The target was a STAS-like domain-containing protein from actinomycetes, possibly one domain of a longer chain. The site was an exposed strand with its neighboring helices and loop, and the binder was a nanobody. Every structure described here was computed, and every verdict on binding was a prediction rather than a measurement.

Target sequence: MSKSTRGRLVLRRHIKVVEYAGTFAENKDAAAVIRDTWLLPALKRSADEVEMDFENVEYATQSFIHAMLAKVIRTNGEWLDLITFSNCSDAVQGIIEIVVDYAQETD

Starting nanobody: EVQLVESGGGQVETGGSLRLSCQASGSVSRIRAYAWFRQRPGKEREFVATIGAKVPIVTYGSSVKGRFTISRDNAKSTVYLQMNSLKPEDTAVYYCYAEMPLGSSWGQGTQVTVSS

A model of the two together, with the target as the first chain:
């Protein structure tokens, strides 16, 4: 990641979802790996910006997206200012929107 | 009802970086998406990047993909454009844009000049 010579820069993490979940993202264990190994540590440790890259992910089940994101969003809704979702197909975009909307609603 | 104010433009050398900001005010809860557009000398206004206001799904124009990053801070009603690896052809007036269900708003633009 970038080096700073004048103070701490916000680090940017790039997570390629296809590398963990394949073109048809449905495996909840793969979602948990992404969440627990890469997403949560980047957000908690350094408040790093995170790009969730869905290039070559043709479809994602709601259960996969929920497993990856719901706890993250419910833990700290402000972390959505640190996350972006890129290269989303229309199908993946729709599922992400549903999951994020639901996770942001209060109990 | 939404006002947009850009800042952060200026002059920079080829290969350099700039970060643009756009602060929204007014009926900001109605904004569905923010975008950056630019108008290069002698050209029509062209799309640069967009980000959803509620869900941060992003899309980039092909000429800037990999070099520019759009982001936002909803608590400050602010959207950013981080421009890296700048080239002379990135010289343009950059406009902030907000889309609402019943219309849209444009900022006044900020000049970015990339020298060789």
């Amino acid at each position: 990641m970038s080096k700073s010579t004048r103070g701490r820069l916000v680090l940017r993490r790039h997570i390629k979802v296809v590398e963990y979940a394949g073109t048809f993202a449905e495996n909840k264990d793969a979602a948990a790996v992404i969440r627990d190994t890469w997403l949560l540590p980047a957000l908690k440790r350094s408040a790093d910006e995170v790009e969730m890259d869905f290039e070559n992910v043709e479809y994602a089940t709601q259960s996969f997206i929920h497993a990856m994101l719901a706890k993250v969003i419910r833990t700290n809704g402000e972390w959505l200012d640190l996350i972006t979702f890129s290269n989303c197909s229309d199908a993946v975009q729709g599922i992400i929107e549903i999951v994020v909307d639901y996770a942001q609603e209060t109990d | 009802e939404v006002q947009l104010v850009e800042s952060g433009g200026g002059q920079v050398e080829t290969g350099g970086s700039l970060r643009l900001s756009c602060q929204a005010s007014g009926s900001v809860s109605r904004i569905r998406a923010y975008a950056w557009f630019r108008q290069r000398p002698g050209k029509e206004r062209e799309f640069v990047a967009t980000i959803g206001a509620k869900v941060p799904i992003v899309t980039y124009g092909s000429s800037v993909k990999g070099r520019f990053t759009i982001s936002r801070d909803n608590a400050k009603s602010t959207v950013y454009l981080q421009m890296n690896s700048l080239k002379p052809e990135d010289t343009a007036v950059y406009y902030c844009y907000a889309e609402m269900p019943l219309g849209s708003s444009w900022g006044q633009g900020t000049q970015v000049t990339v020298s060789s």

Residues are numbered sequentially along each chain, without an antibody numbering scheme. In the starting model, the nanobody's second binding loop, CDR2, lay along target residues Ile83 to Ser86, and binder Pro56 and Val58 formed backbone hydrogen bonds with target Phe85. Each mutant was built on the best design so far and compared with it.

## Mutant 1

Due to Ile57→Leu, the predicted interaction was severely undermined. Binder Ile57, in CDR2, had packed against target Phe85, Gln93 and Glu97, but the mutant could not be placed reliably on the target. Leucine is equally large but branches farther from the backbone, so shape probably mattered. Isoleucine was kept.

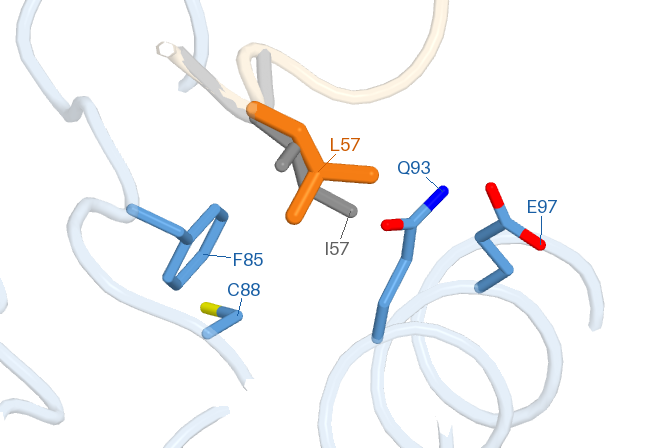
Binder Ile57→Leu near target Phe85, Cys88, Gln93 and Glu97, with the old side chain gray, the new one orange and target residues blue. Throughout, dashed lines are the polar contacts of just the one model drawn; the text follows the consensus of the predictions, so the two can differ.

## Mutant 2

For Lys54→Asn, the prediction was much weaker binding. This CDR2 lysine had formed a salt bridge with target Asp101, which the shorter, neutral asparagine could not reproduce. That may explain why no dependable binding mode emerged, and the mutation was dropped.

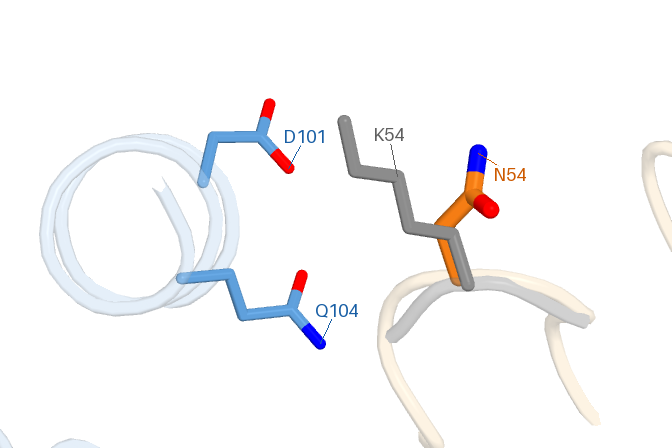
Binder Lys54→Asn, laid onto the earlier design's pose, near target Asp101 and Gln104.

## Mutant 3

The predicted affinity of the Ile51→Val, Ile57→Met mutant came out far behind. Binder Ile51, also in CDR2, had only grazed target Thr84, whereas Ile57 was well packed. Flexible, unbranched methionine was therefore the likelier cause, although the mutant's uncertain placement left this unresolved. Neither mutation was retained.

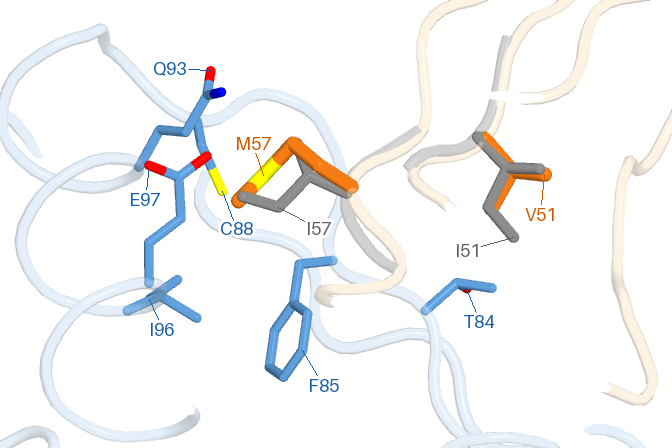
Binder Ile51→Val and Ile57→Met near target Thr84, Phe85, Gln93 and Glu97.

## Mutant 4

With Val55→Tyr and Pro56→Leu, the modelled interaction suffered badly. Binder Val55 had rested on target Phe85, Glu97 and Val100, and Pro56 on Leu80, Ile83, Thr84 and Phe85. No convincing complex was found, perhaps because the larger side chains crowded this surface, and the pair was discarded.

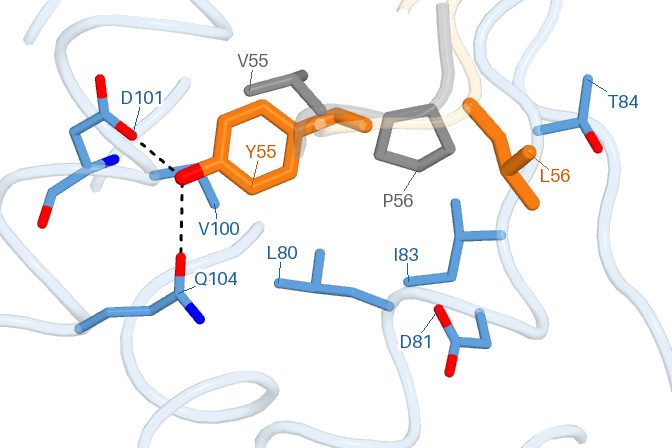
Binder Val55→Tyr and Pro56→Leu near target Leu80, Ile83, Thr84 and Val100.

## Mutant 5

Pro56→Asp with Ile57→Thr was predicted to weaken binding greatly, and was not kept. Both made hydrophobic contact residues polar, and the mutant had no reliable position on the target. Aspartate also brought negative charge toward target Glu49 and Asp81, a plausible source of repulsion.

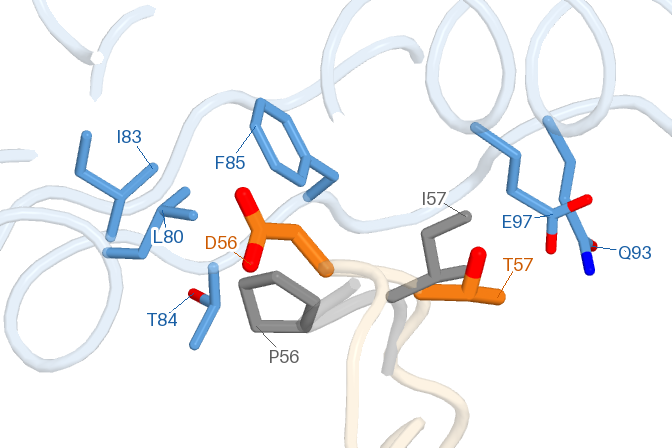
Binder Pro56→Asp and Ile57→Thr, laid onto the earlier design's pose, near target Leu80, Ile83, Phe85 and Gln93.

## Mutant 6

The Lys54→Ser, Pro56→Ile mutant fell far behind in computed affinity. Serine removed the charge that had paired with target Asp101, while isoleucine replaced the compact ring lying against the target strand. Without a trustworthy complex, their effects could not be separated. The starting design stood.

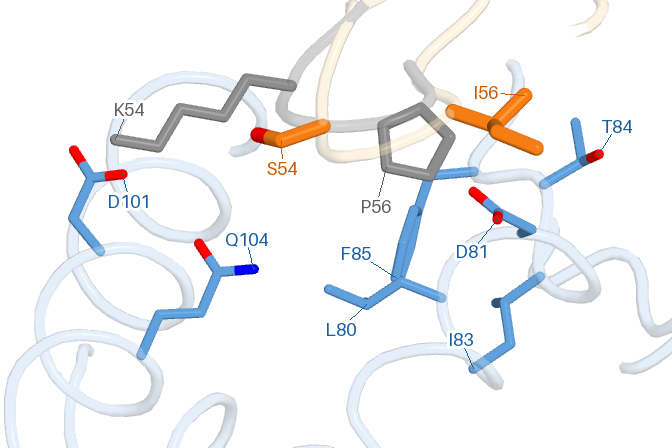
Binder Lys54→Ser and Pro56→Ile near target Leu80, Ile83, Phe85 and Asp101.

## Mutant 7

Due to Pro56→Arg and Leu102→Gly together, the predicted interaction was reinforced. Binder Arg56 kept the backbone hydrogen bond with target Phe85, formed a salt bridge with Glu49, hydrogen-bonded to the Asp81 backbone, and packed against Asp81 and Ile83. Binder Ile57 also reached target Cys88.

In exchange, binder Val55 lost contact with target Glu97, framework Thr69 left target Arg12, and framework Arg72 lost its salt bridge with target Asp81. Binder position 102, in CDR3, had no steady contact before or after. A long cation meeting an acidic patch was the likelier explanation, although neither mutation was tested alone. Both were carried forward.

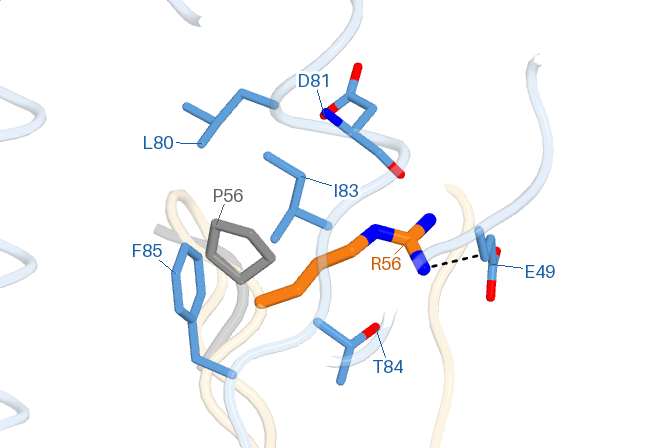
Binder Pro56→Arg near target Glu49, Asp81, Ile83 and Phe85.

## Mutant 8

For Ala33→Ser, the prediction was improved binding. Neither residue at this CDR1 position touched the target consistently, and the only change noted was that binder Arg56 stopped packing against target Ile83. The contacts did not explain the gain, but this became the best design so far.

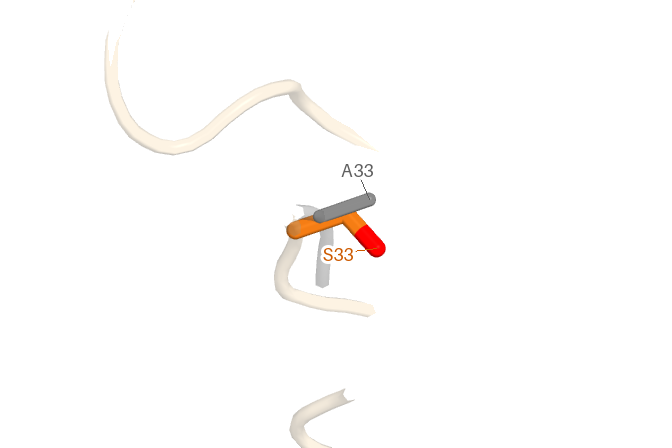
Binder Ala33→Ser, with no target residue close enough to be drawn.

## Mutant 9

The predicted affinity of the Lys54→Tyr, Val58→Ile mutant came out far behind. By now binder Lys54 merely brushed target Leu80, as did tyrosine. Binder Ile58 kept valine's backbone bond to target Phe85 and its packing on Thr84, but lost Ser86. Binder Arg56 stopped packing on target Asp81 and traded a hydrogen bond to Thr84 for simple packing. The extra bulk may have shifted the loop, and both mutations were dropped.

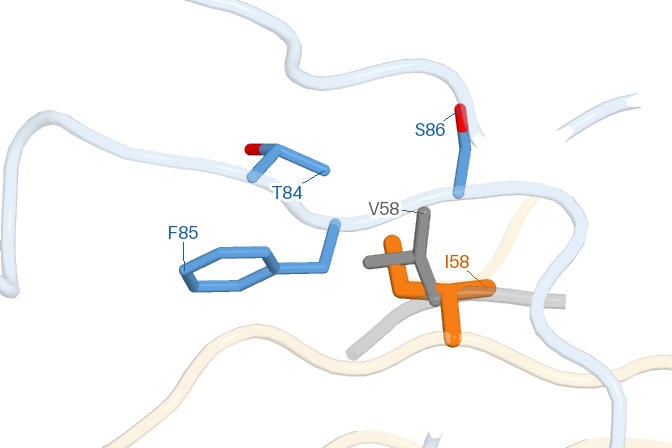
Binder Val58→Ile near target Thr84, Phe85 and Ser86.

## Mutant 10

With Arg32→Lys and Arg56→Lys, the modelled interaction was strengthened. Binder position 32, in CDR1, had no steady target contact with either residue. Binder Lys56 preserved the salt bridge with target Glu49 and the hydrogen bonds to the Asp81 and Phe85 backbones, giving up the bond to Thr84 but regaining packing on Ile83. The slimmer cation may have fitted better, although credit could not be assigned. Both mutations were adopted.

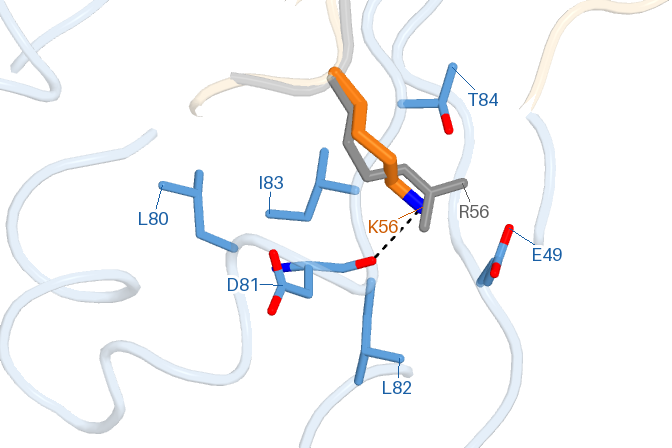
Binder Arg56→Lys near target Glu49, Asp81, Ile83 and Thr84.

## Mutant 11

Lys54→Gly with Thr59→Ile was predicted to weaken binding sharply, and the mutant could not be positioned reliably. Binder Lys54 had only skimmed target Leu80, and Thr59 had no steady partner, so lost contacts explained little. Glycine may have loosened CDR2. Neither mutation was kept.

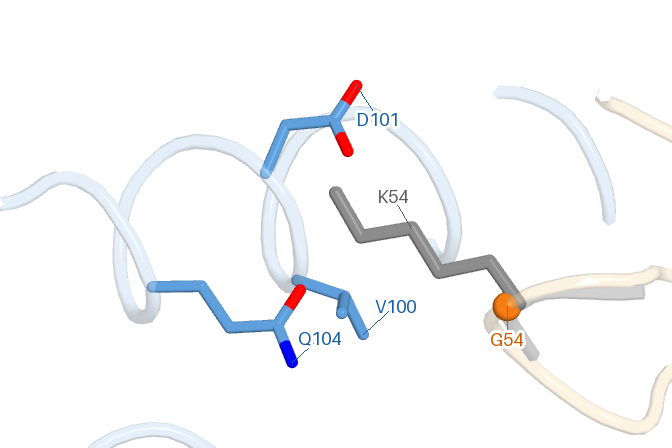
Binder Lys54→Gly near target Val100, Asp101 and Gln104.

## Mutant 12

The Val55→Asn, Ile57→Leu mutant trailed far behind in computed affinity and was discarded. Binder Val55 had covered target Phe85 and Val100, while Ile57 now nestled among Phe85, Cys88, Gln93, Ile96 and Glu97. No credible complex remained. Polar asparagine probably suited its hydrophobic neighbors poorly, but leucine alone had already been as disruptive in the starting design.

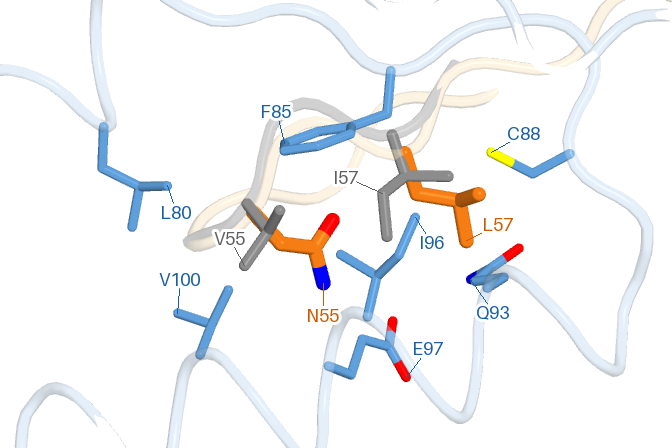
Binder Val55→Asn and Ile57→Leu, laid onto the earlier design's pose, near target Phe85, Cys88, Ile96 and Val100.

## Mutant 13

Due to Lys56→Arg and Ile57→Thr, the predicted interaction was heavily undermined. Binder Arg56 held the salt bridge with target Glu49 and again exchanged Ile83 packing for a hydrogen bond to Thr84. Binder Thr57 still touched target Phe85 and Gln93, and hydrogen-bonded to the latter, but lost Cys88, Ile96 and Glu97. The new polar bonds apparently did not repay the lost packing, and the pair was rejected.

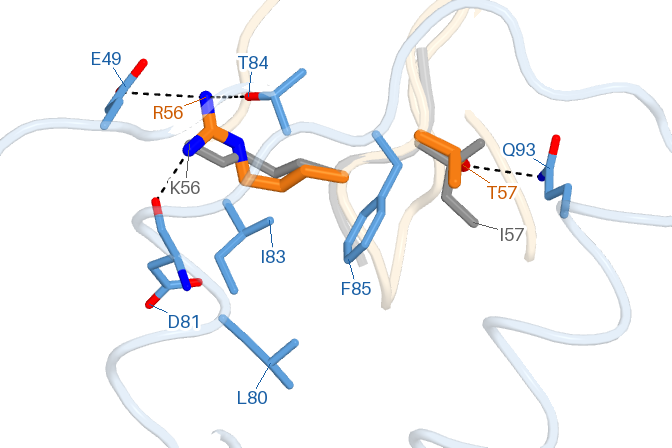
Binder Lys56→Arg and Ile57→Thr near target Glu49, Thr84, Phe85 and Gln93.

## Mutant 14

For Lys56→Phe, the prediction was weaker binding. The ring packed against target Asp81 and Thr84, and the backbone bond with Phe85 survived, but the Glu49 salt bridge, the Asp81 backbone bond and the Ile83 contact disappeared. Binder Val58 lost target Thr84, while framework Asn74 gained a hydrogen bond to target Asp81. This single mutation suggested that an aromatic ring could not stand in for the charge, so lysine stayed.

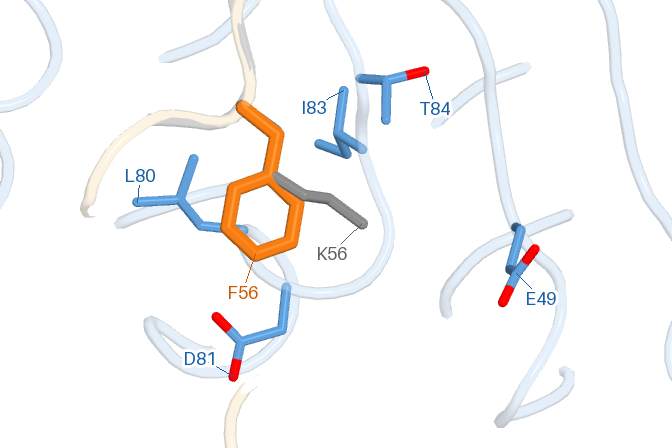
Binder Lys56→Phe near target Glu49, Asp81, Ile83 and Thr84.

## Mutant 15

The predicted affinity of the Val55→Ala, Ile57→Leu mutant came out far behind, with no dependable placement. Alanine offered less surface to target Phe85 and Val100, but the accompanying leucine obscured its effect. Both were dropped.

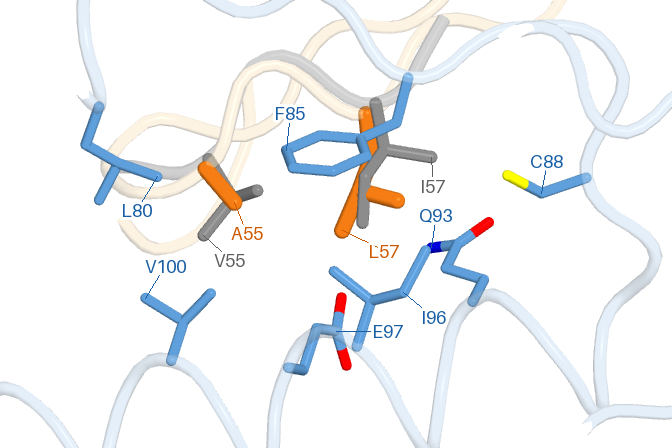
Binder Val55→Ala and Ile57→Leu near target Phe85, Cys88, Ile96 and Val100.

## Mutant 16

With Ile57→Thr alone, the modelled interaction was weakened, and isoleucine was retained. Threonine again kept target Phe85 and hydrogen-bonded to Gln93 while losing Cys88, Ile96 and Glu97. It branches like isoleucine, which may have preserved the binding mode, but is smaller and polar. The loss was milder than in mutant 13, suggesting that arginine at binder position 56 had added to the penalty there.

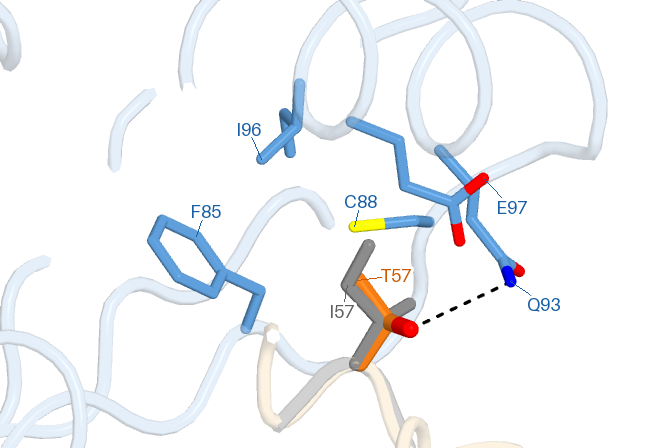
Binder Ile57→Thr near target Phe85, Cys88, Gln93, Ile96 and Glu97.

## What the predictions favored

The best design overall was mutant 10, carrying Arg32→Lys, Ala33→Ser, Pro56→Lys and Leu102→Gly. It was predicted to bind far better than the starting nanobody, although its modelled interface was only moderately certain.

Final nanobody: EVQLVESGGGQVETGGSLRLSCQASGSVSRIKSYAWFRQRPGKEREFVATIGAKVKIVTYGSSVKGRFTISRDNAKSTVYLQMNSLKPEDTAVYYCYAEMPGGSSWGQGTQVTVSS

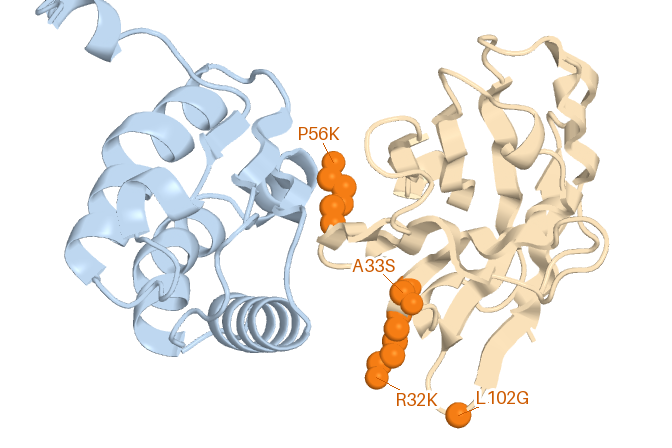
The final complex, with the target pale blue, the binder pale orange and side chains that differ from the start as orange spheres.

Binder positions 55 to 58 carried the interface, with backbone bonds from 56 and 58 to target Phe85, supported by a hydrogen bond from framework Lys65 to target Asn87. The predictions favored a long cation at 56, probably lysine over arginine, to reach target Glu49 and the Asp81 backbone. At 57 they favored isoleucine, filling the space around target Phe85, Cys88 and Ile96. Compact, hydrophobic valines served at 55 and 58, although alternatives were tested only in pairs.

The changes to avoid were leucine or threonine at 57, phenylalanine at 56 and, less certainly, methionine at 57 or an acid at 56. Every mutant that replaced binder Lys54 also fared much worse in the predictions, so that lysine was best left in place despite its slight final contact.